The target was a GRAM domain-containing protein from Jeotgalicoccus, possibly a single domain of it, and the binder was a helical miniprotein of 76 residues.

Target sequence: MRLNQGDIVRAGHAHMRRPMRGVEGPLYLTETALFHEGAVGPYIESVETIIDLKDIKEIKTKKSMGVIPDVIKIIMQNNDVFKFSVFKREDWIKAINQKREALSTPAEE

Starting binder: SLFEEVVKLYKEAAKEVKPFNPEQAKELEEMLKEMKKLVKKYKGKPSLVKAIVRYYARQLFGILKVVKRLEELKKQ

The predicted pose of the binder on its target:
């Protein structure tokens, strides 16, 4: 995988939650995708996740421990779900949705 | 205390990051403010406060890796 700094619209740390075990690392937003460079523990497992923005159906939110407003729940068109804990999740959601709209061919009416 | 230690670490990290990523340094300052607000709100629940402070400590380490990763990308 290749990621240039010039392609990055937004970057930050994210904990990606998975059913068996979560992975931690940078989350990047580009013009077309979210990209997460996750790892489990002391480099036991490296997990790269690519989410094509055009495949996102819906974005919901949750609070960690019921109190920290940090979780973005990304629901894909095929109903797969990705959960990321990030700082300023509303800024992340806004940035993601702006790029999703840019990828859509707007109806000219 | 752990809270005071994490506060100090956030302030030091923001100062260290600011020269090459001022936007990230601003986010660290805002994260610290958010943590302090939550700790104040839940001070009657010490187990929850400890978990909150540990959460923010983990986020700090993650953010510092992001900054380091971007520097590594520049060297390629």
């Amino acid at each position: 995988m290749r990621l240039n700094q010039g392609d990055i619209v937004r970057a930050g740390h994210a904990h990606m939650r998975r059913p068996m075990r979560g992975v931690e690392g940078p989350l990047y937003l580009t013009e077309t995708a979210l990209f997460h460079e996750g790892a489990v523990g002391p480099y036991i497992e490296s997990v790269e996740t690519i989410i094509d923005l055009k495949d996102i159906k819906e974005i919901k939110t949750k609070k960690s421990m019921g109190v920290i407003p940090d979780v973005i729940k990304i629901i894909m068109q095929n109903n797969d779900v990705f959960k990321f804990s990030v700082f300023k999740r509303e800024d992340w959601i806004k940035a993601i949705n702006q790029k999703r709209e840019a990828l859509s061919t707007p109806a000219e009416e | 205390s752990l809270f005071e230690e994490v506060v100090k670490l956030y302030k030091e990290a923001a100062k260290e990051v600011k020269p090459f990523n001022p936007e990230q340094a601003k986010e660290l300052e805002e994260m610290l403010k958010e943590m302090k607000k939550l700790v104040k709100k839940y001070k009657g629940k010490p187990s929850l406060v400890k978990a909150i402070v540990r959460y923010y400590a983990r986020q700090l380490f993650g953010i510092l890796k992001v900054v380091k990763r971007l520097e590594e990308l520049k060297k390629q």

The target's site spanned a strand surface (Ala11, Gly12, His13, Glu24, Pro26, Tyr28, Glu37), the neighboring N-terminal region (Leu3 to Ile8), a loop bearing Met65, Val67, Ile68 and Asp70, and another bearing Phe87 and Lys88. The binder's helix 2 lay against Phe87 and Val67, while helix 3 ran from the Met65 loop across the strands. All structures and binding outcomes were computational predictions, not measured in any experiment. Each mutant was made from the best binder so far, called the parent.

The first mutant combined E27L in helix 2 with Q59S in helix 3. Glu27 had packed against the target's Phe87, and Gln59 had grazed its His13. The mutant ranked level with the parent and was set aside. Both replacements made the same contacts as before, so a greasier neighbor for Phe87 brought no evident benefit.

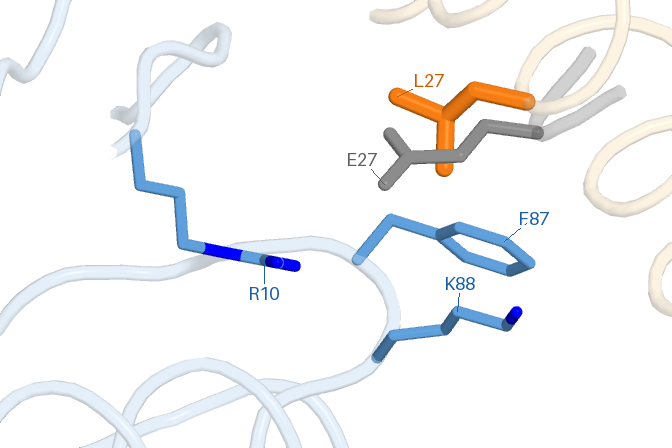
E27L near the target's Arg10, Phe87 and Lys88, with the old side chain gray, the new one orange and target residues blue. These views use one predicted model apiece and draw its polar contacts as dashes; only those that persist from model to model count as bonds in the text.

I52L and L70Q both lay in helix 3, where Ile52 had rested on the target's Val67 and Leu70 had brushed its Gln5, Ile8 and Tyr28. The ranking was essentially unchanged, and the parent stayed. The binder shifted, Leu52 moved onto the target's Ile68, and Gln70 found no lasting partner. Contacts gained and lost elsewhere may have balanced out.

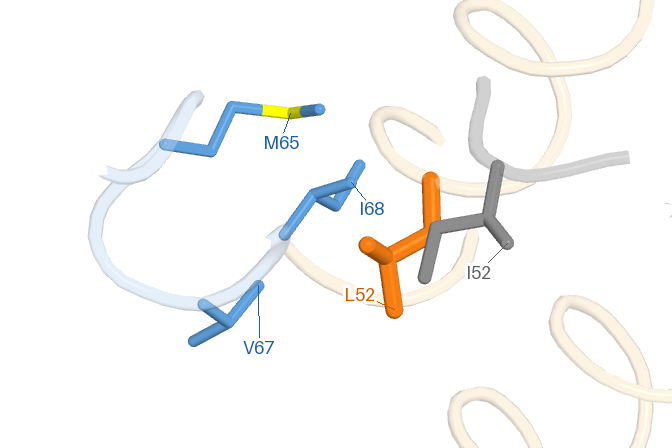
I52L beside the target's Met65, Val67 and Ile68.

M31F replaced a helix 2 methionine lying against the target's Phe87, and L70T shortened the loosely engaged Leu70. This mutant underperformed in silico. Phe31 still met Phe87, but Thr70 made no stable contact, and the binder moved, giving up packing on the target's Met65 and Asp70. A rigid ring may have fitted less easily than flexible methionine, though either mutation could have been responsible.

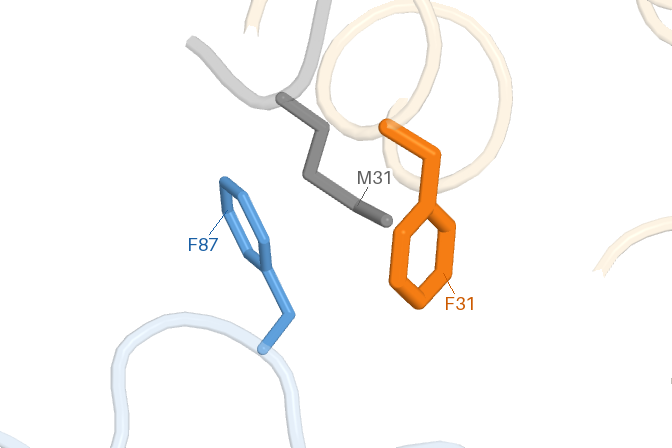
M31F beside the target's Phe87.

I52F enlarged the residue on the target's Val67, while V66A trimmed a helix 3 valine seated on its Gly12, His13 and Pro26. The pair ranked lower. Phe52 spread across the target's Met65, Val67 and Ile68, but the binder's Leu48 lost its hold on that loop, and Ala66 no longer reached Gly12. The ring probably displaced existing packing, and alanine may have underfilled the valine's seat.

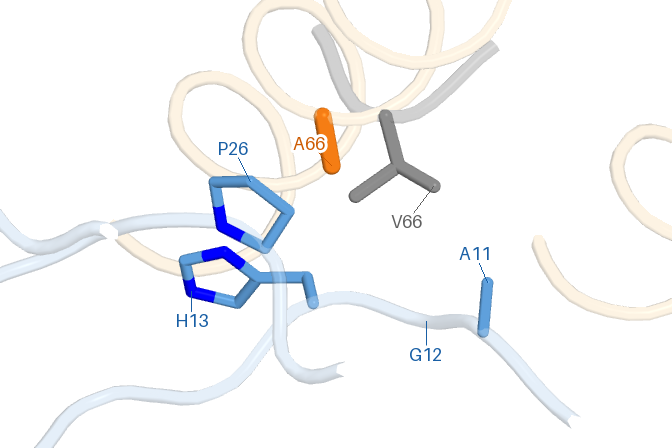
V66A over the target's Ala11, Gly12, His13 and Pro26.

E30F came with V66Q. Glu30 had packed on the target's Phe87 and formed a salt bridge with its Lys88, and Val66 had occupied the patch around Gly12. The result was a poorer predicted binder. Phe30 touched both former partners but could not pair with the charge, and in a shifted pose Gln66 lay on the target's Glu24 and Gly25. A long polar side chain seemed ill suited to the valine's place.

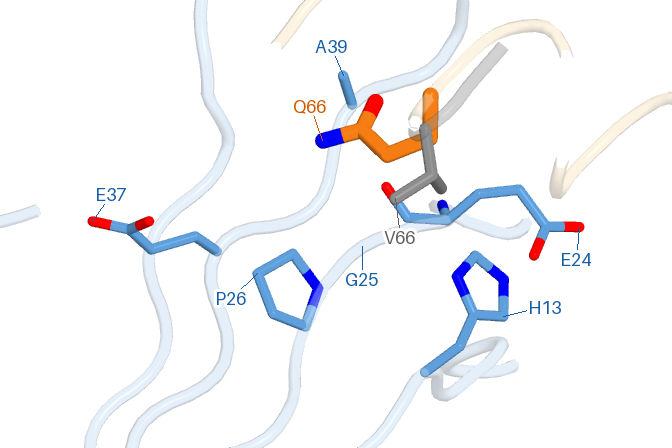
V66Q, with the old binder laid onto the new pose, near the target's His13, Glu24, Gly25 and Pro26.

L48M, R58Q and R69K all altered helix 3. Leu48 had packed on the target's Met65 and Val67, while Arg58 and Arg69 had formed salt bridges with its Glu24 and Glu37, respectively. The mutant ranked worse. Met48 kept only Val67 and Gln58 disengaged, whereas Lys69 preserved its bridge and added the target's Pro26. The losses at 48 and 58 were thus the likelier causes.

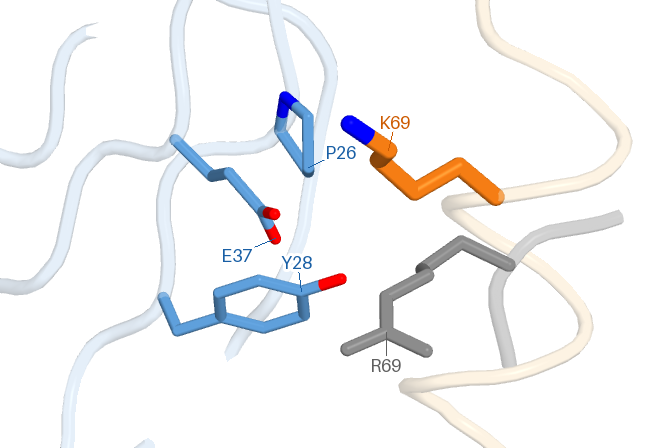
R69K near the target's Pro26, Tyr28 and Glu37.

K65R, L73F and K74A sat toward the end of helix 3. Lys65 had had no steady partner, Leu73 had skimmed the target's Leu3 and Ile8, and Lys74 had leaned on its Gln5. This mutant outperformed the parent in silico and replaced it. Phe73 packed on the target's Gln5, Ile8 and Tyr28, while Arg65 only grazed its Ala39 and Ala74 made no lasting contact. Filling that largely hydrophobic patch was the most plausible gain, although it was not tested alone.

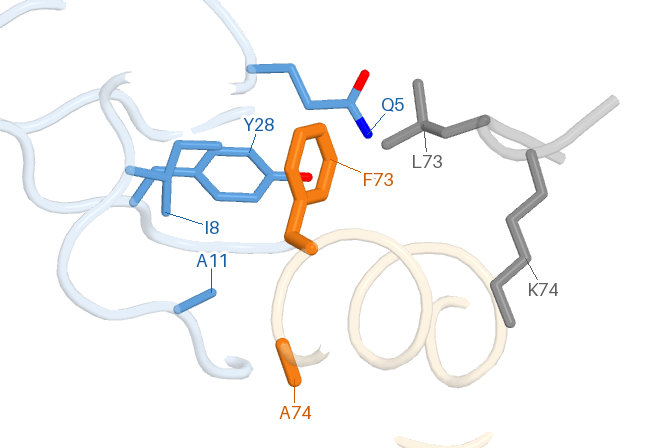
L73F and K74A, with the old binder laid onto the new pose, near the target's Gln5, Ile8, Ala11 and Tyr28.

R69E and F73D put acids in place of the arginine paired with the target's Glu37 and the ring on its Gln5, Ile8 and Tyr28. The mutant ranked far lower. Neither new residue held on to the target. Glu69 was probably repelled by Glu37, and burying Asp73 against nonpolar side chains would have meant stripping water from a charge.

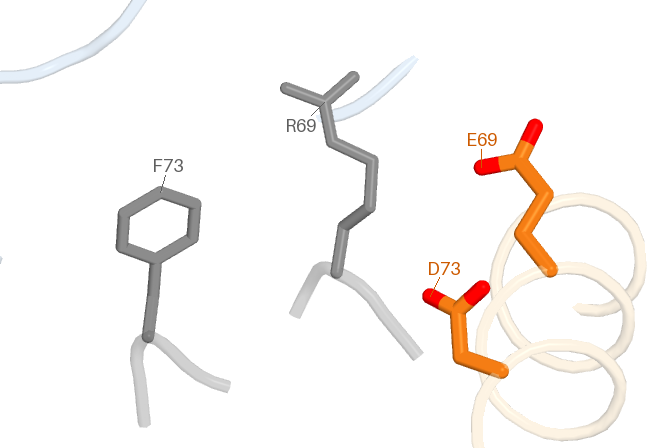
F73D and R69E, with the old binder laid onto the new pose and no target residue near enough to draw.

A51V and R65S changed helix 3 residues that had only brushed the target, at Met65 and Ala39 respectively. The mutant was a much poorer predicted binder. Val51 now packed on the target's Met65, and Ser65 had no stable partner. These contacts did not explain so large a drop. Crowding by valine, or weaker helix formation with both replacements, remained possible.

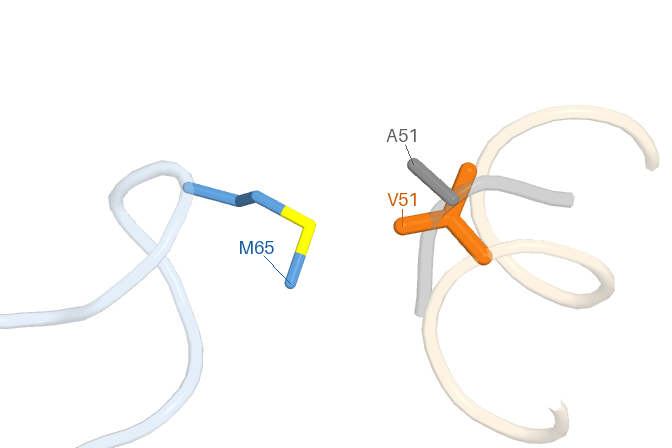
A51V beside the target's Met65.

Q59S, R69M and L70N followed. In this parent, Gln59 had grazed the target's His13, Arg69 had paired with its Glu37, and Leu70 had packed on its Ala11, Gly12 and Pro26. The mutant ranked worse. Met69 settled on the target's Ala39, Ser59 and Asn70 made no steady contact, and the binder's Val66 left Pro26. Losing a charge pair and the adjoining nonpolar cover probably loosened this stretch of helix.

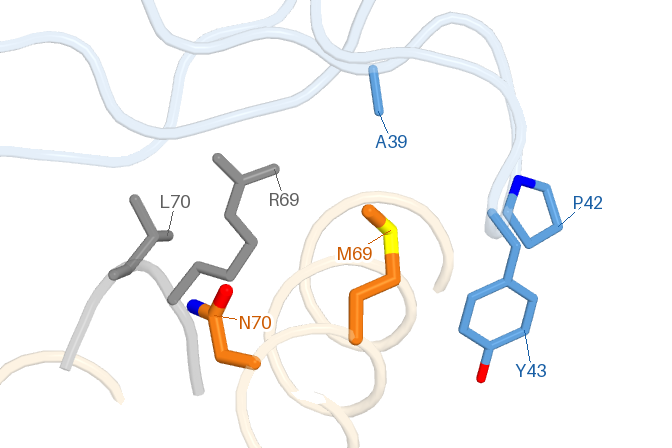
R69M and L70N, with the old binder laid onto the new pose, near the target's Ala39, Pro42 and Tyr43.

L38Y enlarged a helix 2 leucine just within reach of the target's Val67 and Ile68, and I63T shrank a helix 3 isoleucine packed on its His13. The mutant ranked higher and became the parent. Tyr38 packed on both loop residues, while Thr63 only skimmed His13. The binder's Tyr55 also gained a hydrogen bond to the target's Ser85, and its Arg58 regained the bridge to Glu24. Better seating overall may have helped, but the two mutations' shares were unresolved.

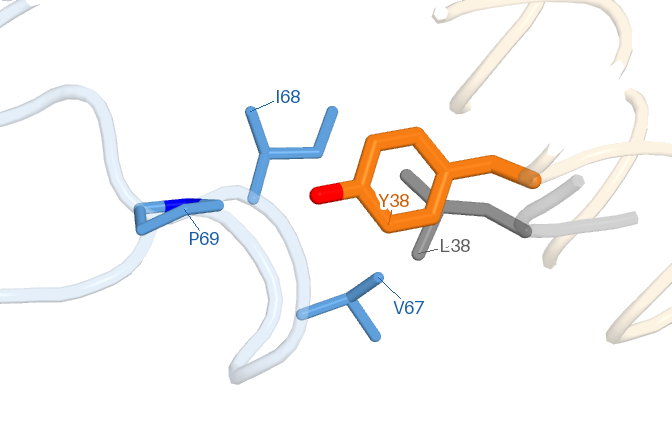
L38Y beside the target's Val67, Ile68 and Pro69.

Q59E, R65I and A74G involved lightly engaged residues: Gln59 near the target's His13, Arg65 near its His13 and Glu24, and Ala74 near its Gln5. Together they underperformed in silico. Ile65 packed on the target's Pro26 and the other two stayed peripheral, while the binder's Glu34 slipped off Phe87. Removing a positive charge and adding a negative one near the target's Glu24 may have hurt, as may glycine's tendency to fray helices.

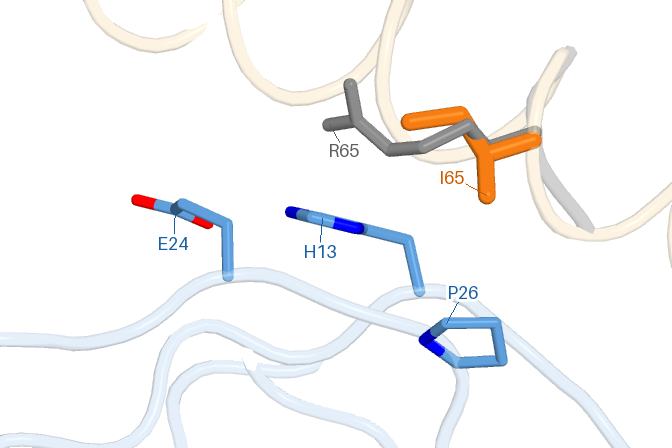
R65I near the target's His13, Glu24 and Pro26.

E34Y, Q59N and F73W came next. Glu34, in helix 2, had lain on the target's Phe87, Gln59 had brushed its His13, and Phe73 had covered its Leu3, Gln5, Ile8 and Tyr28. The mutant ranked lower. Tyr34 and Asn59 kept the old contacts, but Trp73 retained only Leu3, suggesting that the indole was too bulky for the patch.

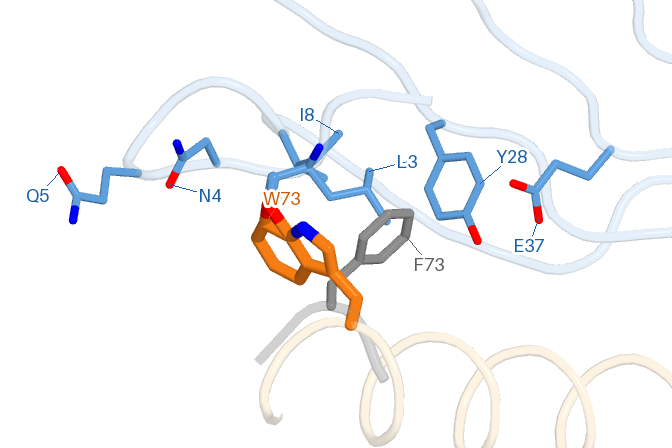
F73W near the target's Leu3, Gln5, Ile8 and Tyr28.

E34Y was then combined with R69K and F73Y. Besides Glu34 on the target's Phe87 and Phe73 on the Ile8 patch, this changed the arginine touching its Pro26 and Glu37. The mutant ranked about even with the parent, which was retained. Tyr34 and Lys69 preserved their predecessors' contacts, and Tyr73 traded Ile8 for a hydrogen bond to Glu37. Lysine therefore seemed an adequate substitute, and Tyr34 looked less likely to have caused the preceding drop.

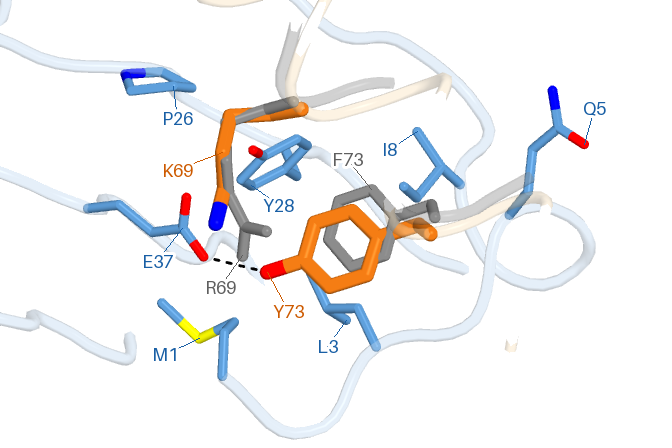
F73Y and R69K near the target's Leu3, Ile8, Pro26, Tyr28 and Glu37.

V66N and F73M replaced the valine on the target's Ala11, Gly12, His13 and Pro26 and the ring on its Leu3, Gln5, Ile8 and Tyr28. This mutant ranked far worse. Asn66 kept only His13 and Pro26, and Met73 scarcely reached Leu3. Both nonpolar anchors had probably weakened at once, and hydrophobicity alone did not appear sufficient at position 73.

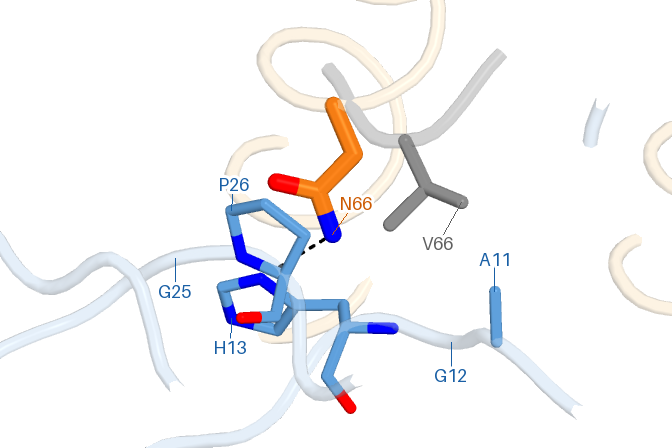
V66N over the target's Ala11, Gly12, His13 and Pro26.

R58E reversed the charge paired with the target's Glu24, and F73Y again added a hydroxyl to the ring on its Ile8 patch. The mutant performed much like the parent in silico and was not kept. Glu58 sat close to the like-charged Glu24, while Tyr73 packed on the target's Leu3 and Tyr28 and hydrogen-bonded to its Glu37. The Arg58 bridge thus appeared dispensable.

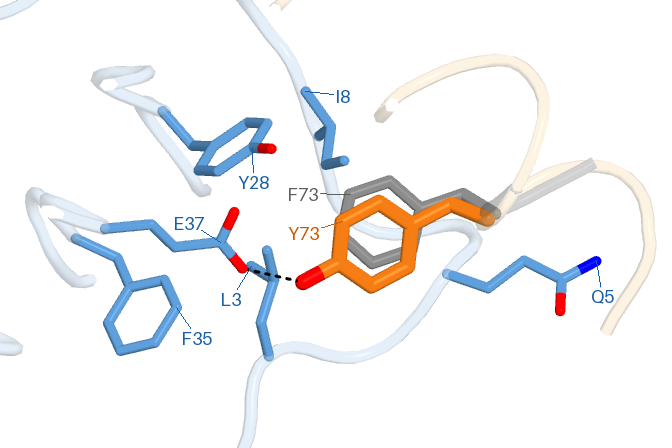
F73Y near the target's Leu3, Tyr28 and Glu37.

E34A truncated the glutamate on the target's Phe87, and Y38L reverted the tyrosine on its Val67 and Ile68. The ranking hardly moved, and the parent stood. Both smaller residues only brushed those partners, while the binder's Glu27 gained a salt bridge to the target's Lys88. Either that bridge compensated, or Tyr38 mattered less than its packing had suggested.

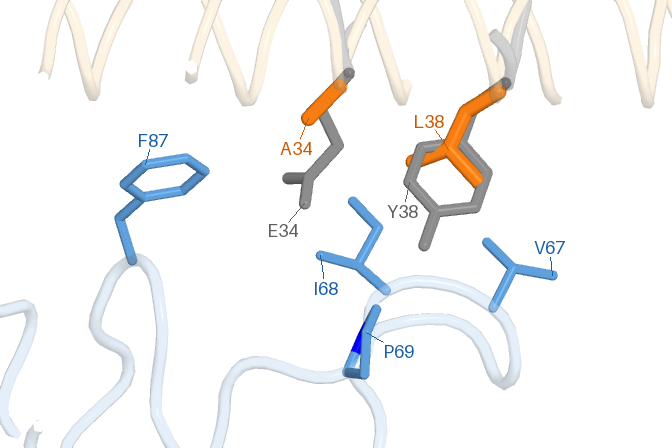
Y38L and E34A near the target's Val67, Ile68 and Phe87.

E34A, again removing the glutamate on the target's Phe87, was paired with F73I at the ring covering its Leu3, Gln5, Ile8 and Tyr28. The mutant was a better predicted binder and became the parent. Ile73 held all those contacts and added the target's Asn4, while Ala34 only grazed Phe87. The binder's Gln76 hydrogen-bonded to the Leu3 backbone and Glu27 again paired with Lys88, though Tyr38 no longer packed on the target's Val67 and Ile68. A compact, branched side chain may have let the helix end sit closer, but a contribution from E34A could not be excluded.

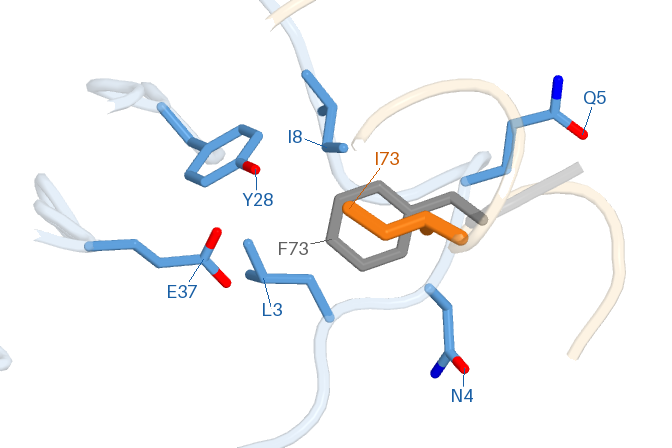
F73I near the target's Leu3, Asn4, Gln5, Ile8 and Tyr28.

That mutant was the best overall, carrying E34A, L38Y, I63T, K65R, L73I and K74A. It ranked far higher than the starting binder, and its interface was predicted with confidence.

Final binder: SLFEEVVKLYKEAAKEVKPFNPEQAKELEEMLKAMKKYVKKYKGKPSLVKAIVRYYARQLFGTLRVVKRLEEIAKQ

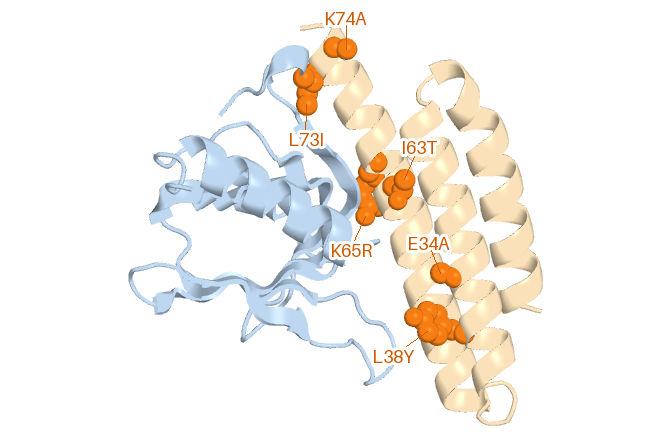
The final complex, with the target pale blue, the binder pale orange and side chains that differ from the start as orange spheres.

The predictions favored a binder anchored by well-fitted nonpolar side chains along helix 3: isoleucine at 73 on the target's Leu3, Ile8 and Tyr28, with phenylalanine or tyrosine also workable, and valine at 66 on its Ala11, Gly12, His13 and Pro26, supported by Leu70. They also favored arginine or lysine at 69 opposite the target's Glu37, whereas the charge at 58 mattered less. The best design held the target's Met65 loop with Tyr42, Leu48 and Tyr55, the last also hydrogen-bonding to Asp70 and Ser85. Its Glu27, Glu30 and Met31 surrounded the target's Phe87, with the acids pairing with Lys88.

Since mutations always came in groups, the warnings apply most firmly to the combinations tested. The predictions disfavored mutants with aspartate, methionine or tryptophan at 73, alanine or a polar amide at 66, no positive charge at 69, serine or isoleucine at 65, or added bulk at 30, 31, 51 or 52.